Interviewer: The starting design is a nanobody against bacterial adenylyl-sulfate kinase, with residues numbered sequentially along each chain.

Target: MSNIHPHATLPRQDKETLLGQSGVVLWFCGLSGSGKSTVAAGVERVLHQQGRFTIRLDGDNLRTGLNANLSFGDDDRLENIRRTAELAKILSQNGVIVLCSLITPRGIHRDLARGIIGPDFAEVYVKASYAACEARDVKGLYAKAAKGEVAHFTGRDSSFEEPQHADLVIDTEKLSVEDAVFEVLEFLSSRNAPV

Starting design: EVQVVESGGGLVQPGGSLRLSCAASGFSSSTVLINMGWYRQAPGNQHERVAIINVKGSAKYPDSVKGRFTISRDNAKNTGYLQMNSLKSEDTAVYYCATFALFPNLTSYNYWGQGTQVTVSS

Folding the sequences together gives this model.
Amino acid sequence: MSNIHPHATLPRQDKETLLGQSGVVLWFCGLSGSGKSTVAAGVERVLHQQGRFTIRLDGDNLRTGLNANLSFGDDDRLENIRRTAELAKILSQNGVIVLCSLITPRGIHRDLARGIIGPDFAEVYVKASYAACEARDVKGLYAKAAKGEVAHFTGRDSSFEEPQHADLVIDTEKLSVEDAVFEVLEFLSSRNAPV
Amino acid sequence: EVQVVESGGGLVQPGGSLRLSCAASGFSSSTVLINMGWYRQAPGNQHERVAIINVKGSAKYPDSVKGRFTISRDNAKNTGYLQMNSLKSEDTAVYYCATFALFPNLTSYNYWGQGTQVTVSS
């Protein structure tokens, strides 16, 4: 029989009182080159200036450590998302503002993250067409994918399933970085106001 | 010069009403006031937030004032308002307006007014 017995820890409210903030997870999803990390970085900077404690969970950064053993195949993408969501949950339940930026191309990926994180989860769809992302081609990945030099490239080799129920949609073809960051901050101020 | 100035405080009997105003001036058109909030402090107490409203009009209140206080804002004038109804003696405090300003290049700052006294006594 199972003998896993969770230990009591200080209540979430005690942690949030200490920090002067409420925990939340903003899950930025979208195509490579859509602006997910740029918008998340801007939100992080402003929240920091405001005295808020945040943590970024960036898919590329996670693969340099916690997820270093994971490839870009479908099973490993799912496991990457599961690990990231579990970590985000631990952080937000301790009053941390968590900014996750992962492509999460399929609805089941985003549903898994939402299911794990629960009420703290907010999906932020960073919207840009494949063509716009390809024209930007910040990392040269779209050019490499066109030559067949990148496996499992989202939008070319596998589809990106557009979210139908995102909590916030940020269209980076229409919004500047500053306007996009404003929209996220406004969303946070309505959902997770300090104190 | 950027300023946040409260007005509308005063003396009122229990059960009465007051409307506070918060005028935010000197901001360029490129600066966004992400939210405007009302805070109060009675002698010997810490600040308590009693209302906050974002640029789209979504507002939040603590249980102590919910149903009695209403915050609103006029974005064209950069002015916020706090309608206080059914006032109680425990609402006696100095009321401060504050705004979260986001400047171009994602620089931000919180601006506070000097406060306006509200006194509820029979």
């Amino acid at each position: 029989m199972s003998n896993i017995h969770p230990h009591a820890t200080l209540p979430r409210q005690d942690k949030e009182t200490l920090l002067g903030q409420s925990g939340v997870v903003l899950w930025f999803c979208g195509l490579s080159g859509s602006g997910k990390s740029t918008v998340a970085a801007g939100v992080e900077r402003v929240l920091h200036q405001q005295g808020r404690f945040t943590i970024r969970l960036d898919g590329d950064n996670l693969r340099t450590g916690l997820n270093a053993n994971l490839s870009f195949g479908d099973d490993d993408r799912l496991e990457n998302i599961r690990r990231t969501a579990e970590l985000a949950k631990i952080l937000s339940q301790n009053g941390v503002i968590v900014l996750c930026s992962l492509i999460t191309p399929r609805g089941i990926h985003r549903d898994l993250a939402r299911g794990i994180i629960g009420p703290d989860f907010a999906e932020v769809y960073v919207k840009a067409s494949y063509a716009a992302c390809e024209a930007r081609d910040v990392k040269g990945l779209y050019a490499k994918a066109a030559k067949g030099e990148v496996a499992h490239f989202t939008g070319r080799d596998s589809s990106f399933e557009e979210p139908q129920h995102a909590d916030l949609v940020i269209d980076t073809e229409k919004l500047s970085v500053e306007d996009a960051v404003f929209e996220v901050l406004e969303f946070l101020s309505s959902r997770n106001a300090p104190v | 010069e950027v300023q946040v100035v409260e007005s509308g405080g005063g003396l009122v009997q229990p059960g009465g009403s007051l409307r506070l105003s918060c005028a935010a001036s000197g901001f360029s058109s490129s600066t966004v006031l992400i939210n405007m909030g009302w805070y109060r402090q009675a002698p010997g107490n810490q600040h308590e937030r009693v209302a906050i409203i974002n640029v789209k009009g979504s507002a939040k209140y603590p249980d102590s004032v919910k149903g009695r206080f209403t915050i609103s804002r006029d974005n064209a004038k950069n002015t916020g308002y706090l309608q206080m109804n059914s006032l109680k003696s425990e609402d006696t405090a100095v009321y401060y307006c504050a705004t979260f300003a986001l400047f171009p290049n994602l620089t931000s700052y919180n601006y506070w007014g000097q406060g306006t006294q509200v006194t509820v006594s029979s």

How does it sit?

Designer: It has no reliably predicted placement on the kinase. All structures and effects on binding here come from computation, not measurement. The start is our first reference, the design each candidate is built on and compared with.

Interviewer: What does N54R+N105R do?

Designer: It is inferior by the score. Small amides in the binder's CDR2 and CDR3 loops become long, positive side chains. Neither design has a dependable pose, so contacts cannot explain the drop.

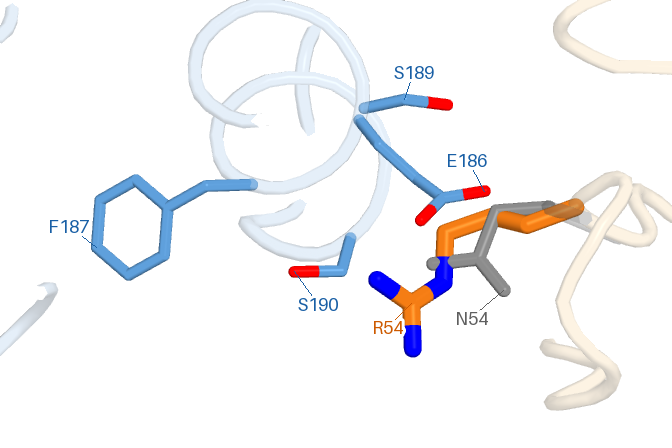
N54R near target E186, F187, S189 and S190, with the old side chain gray, the new one orange and target residues blue. Each close-up shows one of several predicted models, with close polar atoms joined by dashes; the text counts only contacts that most of the models share.

Interviewer: And N54D+Y109T?

Designer: That is computed to be unfavorable. CDR2 gains a negative charge with little change in shape, while CDR3 loses an aromatic ring. The placement stays uncertain, and either swap could be responsible.

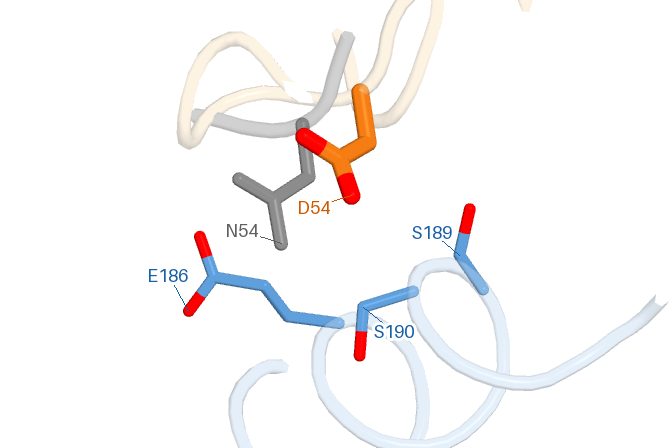
N54D beside target E186, S189 and S190.

Interviewer: How about L106Y+S108K?

Designer: This candidate is inferior by the score. Both swaps enlarge CDR3 side chains, one adding a ring and the other a positive charge. There are no trustworthy contacts to compare.

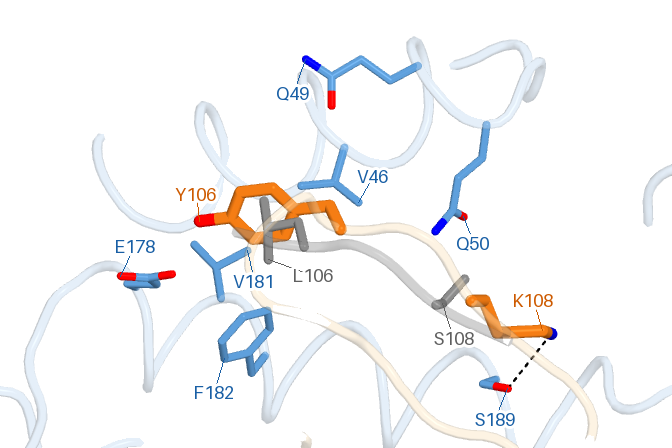
L106Y+S108K with target residues including V46, Q49, Q50 and E178, the old binder laid onto the new pose.

Interviewer: What comes of N54S+K56D?

Designer: It is computed to be unfavorable. Shortening one CDR2 side chain and reversing the charge of another leaves the nanobody without a settled position.

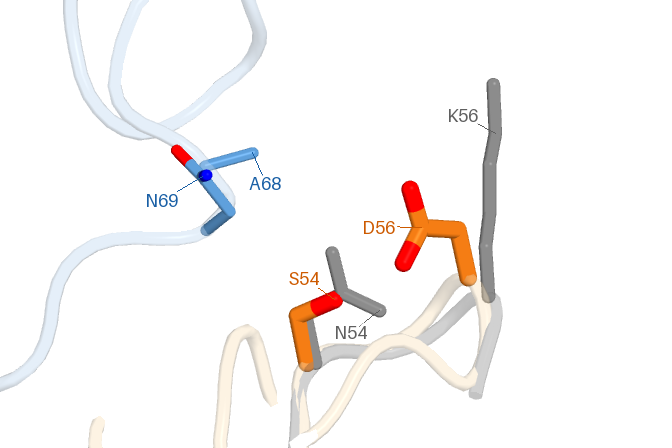
N54S+K56D with target A68 and N69, the old binder laid onto the new pose.

Interviewer: And I34L+F100Q?

Designer: By the score, it is inferior. Leucine moves a side-chain branch in CDR1, and glutamine replaces a hydrophobic CDR3 ring with a polar amide. The pose is too uncertain to say which matters.

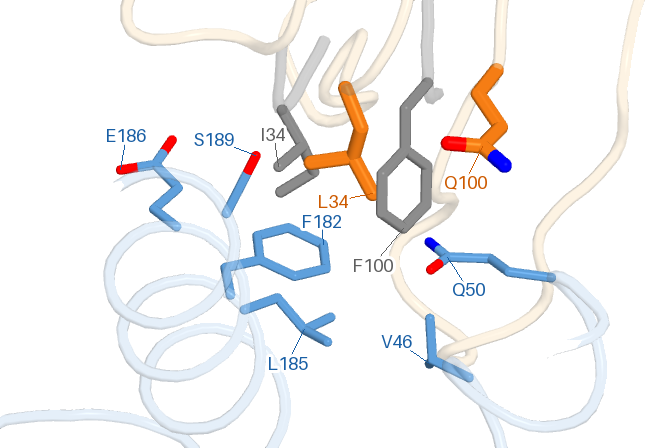
I34L+F100Q among target V46, Q50, F182, L185, E186 and S189.

Interviewer: What about N54S+K56S?

Designer: This is also computed to be unfavorable, so the start remains the reference. Neither removing nor reversing the charge at binder position 56 helps alongside N54S, though that shared swap could be the cause. The placement is still unresolved.

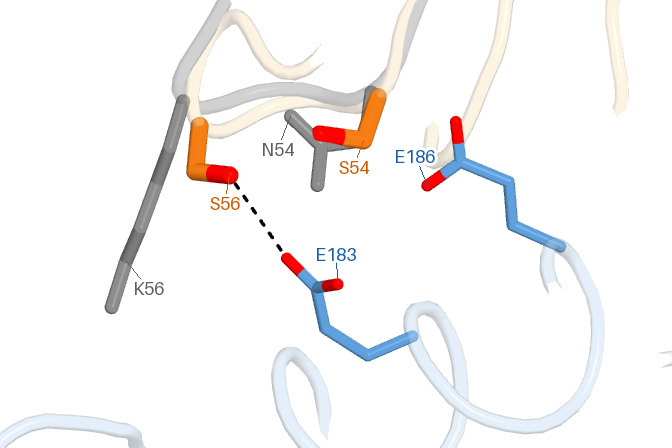
N54S+K56S near target E183 and E186, the old binder laid onto the new pose.

Interviewer: How does V55G+K60N fare?

Designer: It is far superior by the score and becomes the reference. A well-defined pose appears, with both CDR2 positions meeting the target. The backbone of binder G55 hydrogen-bonds to target E186, and binder N60 to the backbone of target S190. Glycine may permit a turn or close approach that valine hinders, but neither swap is tested alone.

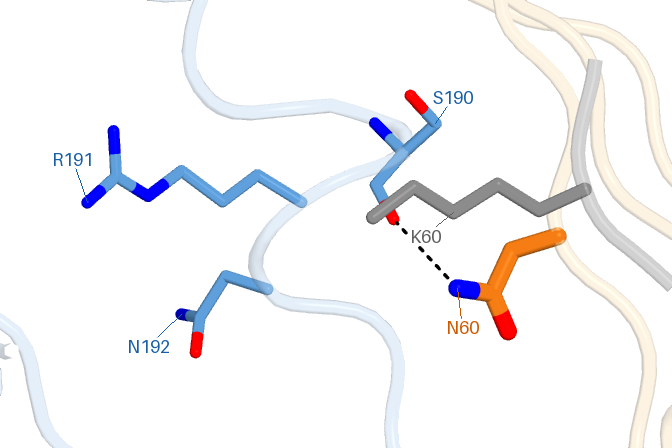
K60N beside target S190, R191 and N192.

Interviewer: What does N35T+N105G do?

Designer: It is computed to be favorable, and both swaps carry forward. In CDR1, binder N35 hydrogen-bonds to target S189, which T35 only grazes. In CDR3, G105 keeps the backbone hydrogen bonds to target R45 and E178.

Elsewhere, binder K56 gains a salt bridge to target E186, while the N60 bond disappears, as does packing of binder R49 against target A193 and binder L106 against target R45. This mixed exchange does not clearly explain the gain.

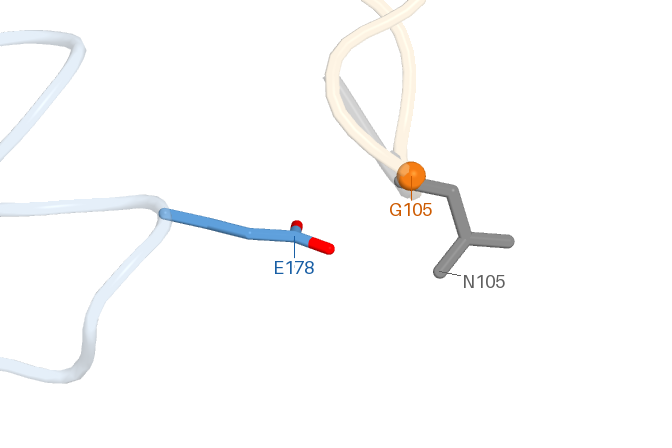
N105G next to target E178.

Interviewer: And N54S+F100L?

Designer: It is far inferior by the score. In the reference, binder N54 rests against target E186 and hydrogen-bonds to its backbone, while binder F100 lies against target V46 and Q50. The candidate has no reliable pose. The smaller side chains may fall short of those partners, though their effects cannot be separated.

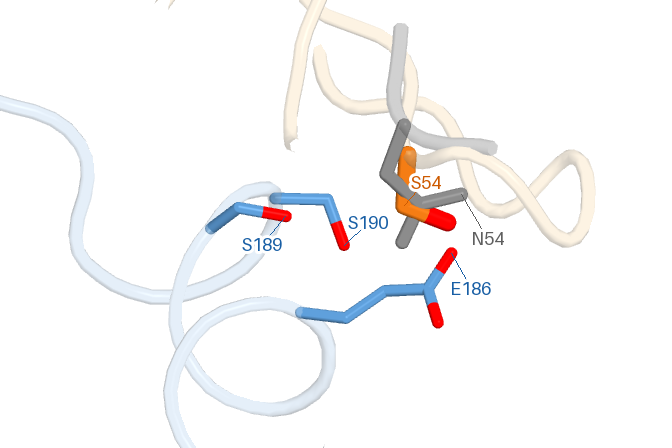
N54S with target E186, S189 and S190.

Interviewer: What happens with I34L+P104Y?

Designer: That is computed to be strongly unfavorable, and the placement becomes uncertain. In the reference, binder I34 nestles against target F182 and L185, while binder P104 just brushes target E178. Leucine may fit that hydrophobic patch poorly, or losing proline's rigidity may disturb CDR3.

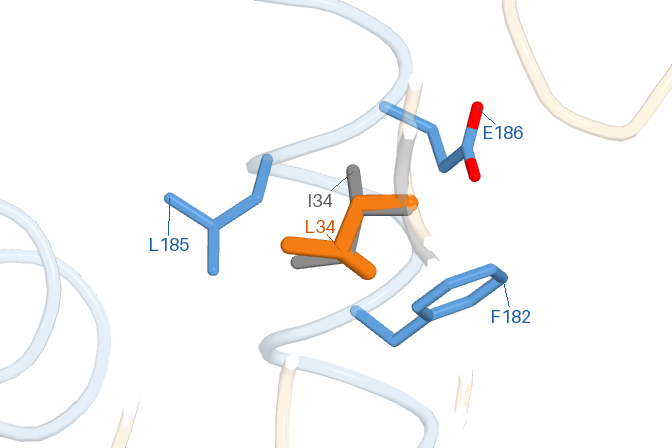
I34L beside target F182, L185 and E186.

Interviewer: How about V32R?

Designer: It is superior by the score and becomes the reference. Binder V32, in CDR1, leans on target F182. Arginine keeps that packing and adds a salt bridge to target D179, although binder K56 loses its bridge to target E186. Arginine plausibly suits this spot because its hydrocarbon stem can cover the ring while its charged tip reaches the acid.

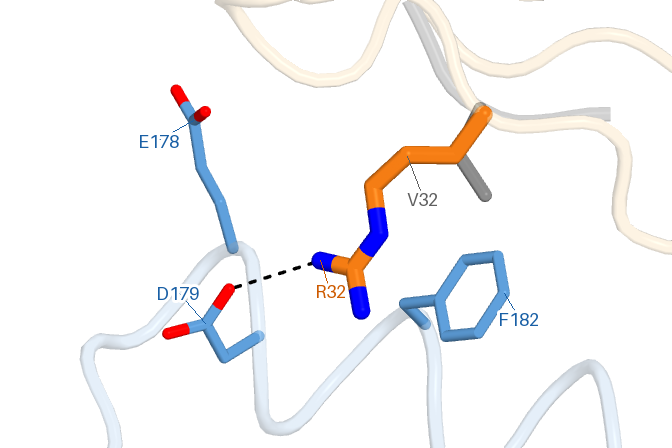
V32R with target E178, D179 and F182.

Interviewer: What of I34Y+I52T?

Designer: It is inferior by the score, by a large margin. The reference sets binder I34 against target F182 and L185, and binder I52, in CDR2, against target A193. The candidate cannot be placed with confidence. Tyrosine may crowd the first patch, or the smaller, polar threonine may cover the second poorly.

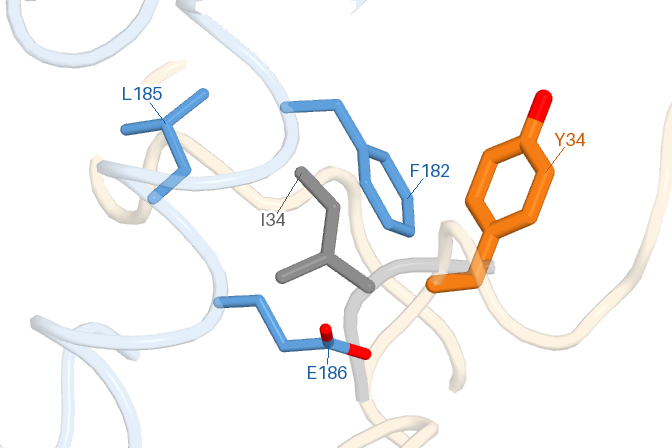
I34Y near target F182, L185 and E186, the candidate laid onto the reference's pose.

Interviewer: And T35S+G105E?

Designer: It is computed to be about neutral, so the reference stays. Binder S35 skims target S189 as threonine does, and binder E105 keeps the backbone bonds to target R45 and E178. Asparagine, glycine and glutamate all make those bonds, suggesting some freedom in that side chain.

Binder K56 regains its bridge to target E186, binder S58 and N60 bond to target S190, and binder N54 loses a bond to target S189. Extra polar contacts need not mean stronger predicted binding.

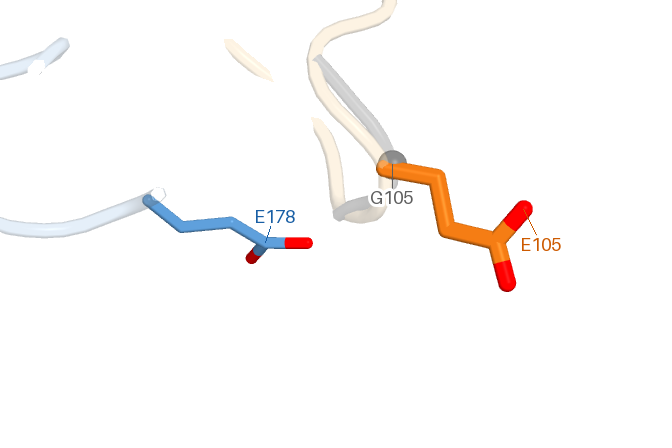
G105E next to target E178.

Interviewer: What does I34E do?

Designer: It is computed to be strongly unfavorable. Glutamate still touches target L185 and hydrogen-bonds to target Q50, but gives up isoleucine's packing against target F182. Binder N54 and F100 also lose packing against target E186 and V46, respectively, and binder S108 loses a hydrogen bond to target Q49. This swap isolates position 34, and the likely cost is putting a charge on a hydrophobic patch.

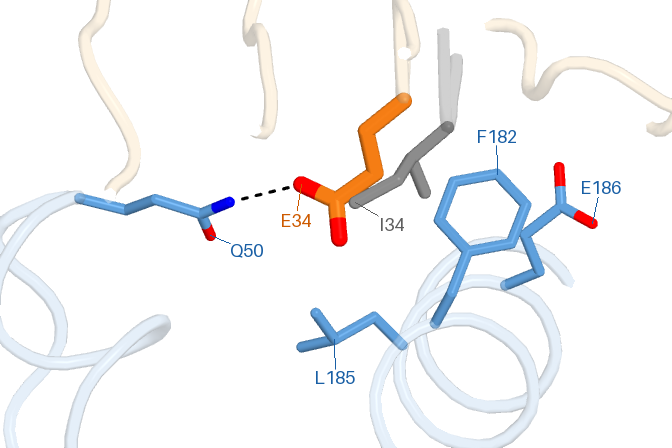
I34E among target Q50, F182, L185 and E186.

Interviewer: And S108V?

Designer: It is inferior by the score. Binder S108, in CDR3, hydrogen-bonds through its hydroxyl to target Q49 and Q50. Valine keeps the backbone bond to Q49 but trades the hydroxyl's bonds for packing against target V46 and Q50. Binder L102 loses its contact with V46, while binder N60 regains its bond to target S190. The glutamines appear to prefer a polar partner here.

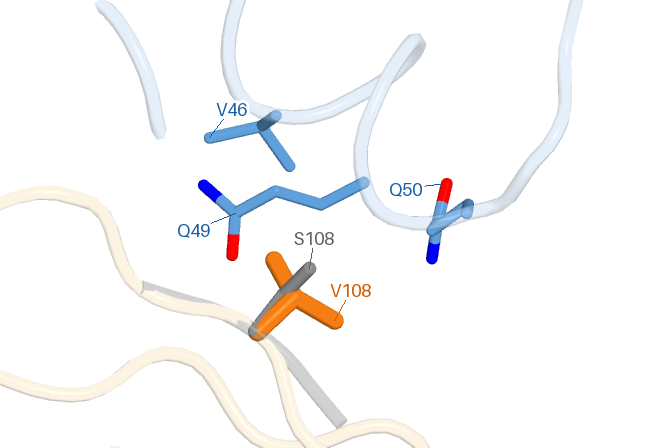
S108V beside target V46, Q49 and Q50.

Interviewer: Which design comes out best overall?

Designer: The one carrying V32R+N35T+V55G+K60N+N105G. It is far superior to the start by the score, with a confidently predicted interface on a mostly helical surface.

Its sequence: EVQVVESGGGLVQPGGSLRLSCAASGFSSSTRLITMGWYRQAPGNQHERVAIINGKGSANYPDSVKGRFTISRDNAKNTGYLQMNSLKSEDTAVYYCATFALFPGLTSYNYWGQGTQVTVSS

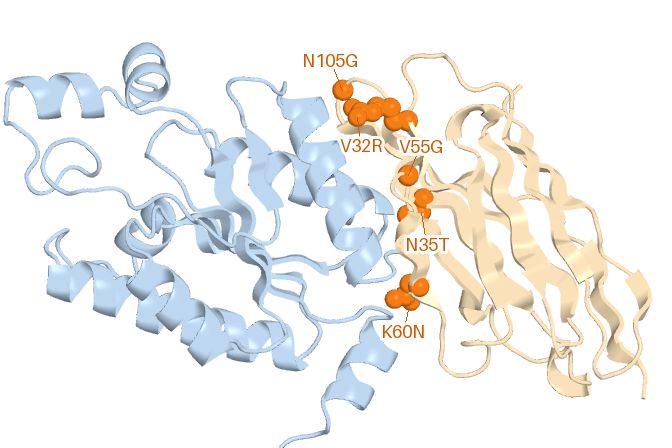
The whole final complex, target pale blue and binder pale orange, with side chains that differ from the start as orange spheres.

Interviewer: What does this target want from a binder?

Designer: The predictions favor a hydrophobic center. Binder I34 covers target F182 and L185, binder F100, L102 and L106 gather around target V46, and binder I52 and framework R49 meet target A193 at the side.

Around that center, they favor matched polar partners. Binder R32 and K56 pair their positive charges with target D179 and E183. Binder N54 bonds to target E186 and S189, and a small hydroxyl at binder 108 serves target Q49 and Q50, with binder N110 also reaching Q50. Binder G55 and G105 bond through their backbones. G55 arrives with N60 in the large gain, so the credit stays with that pair, whereas position 105 appears more tolerant.

The predictions argue against a negative charge at binder 34 and against valine at 108. Other replacements of I34, and those of N54 and F100, also lose, but only ever in pairs, so keeping those residues is the cautious reading.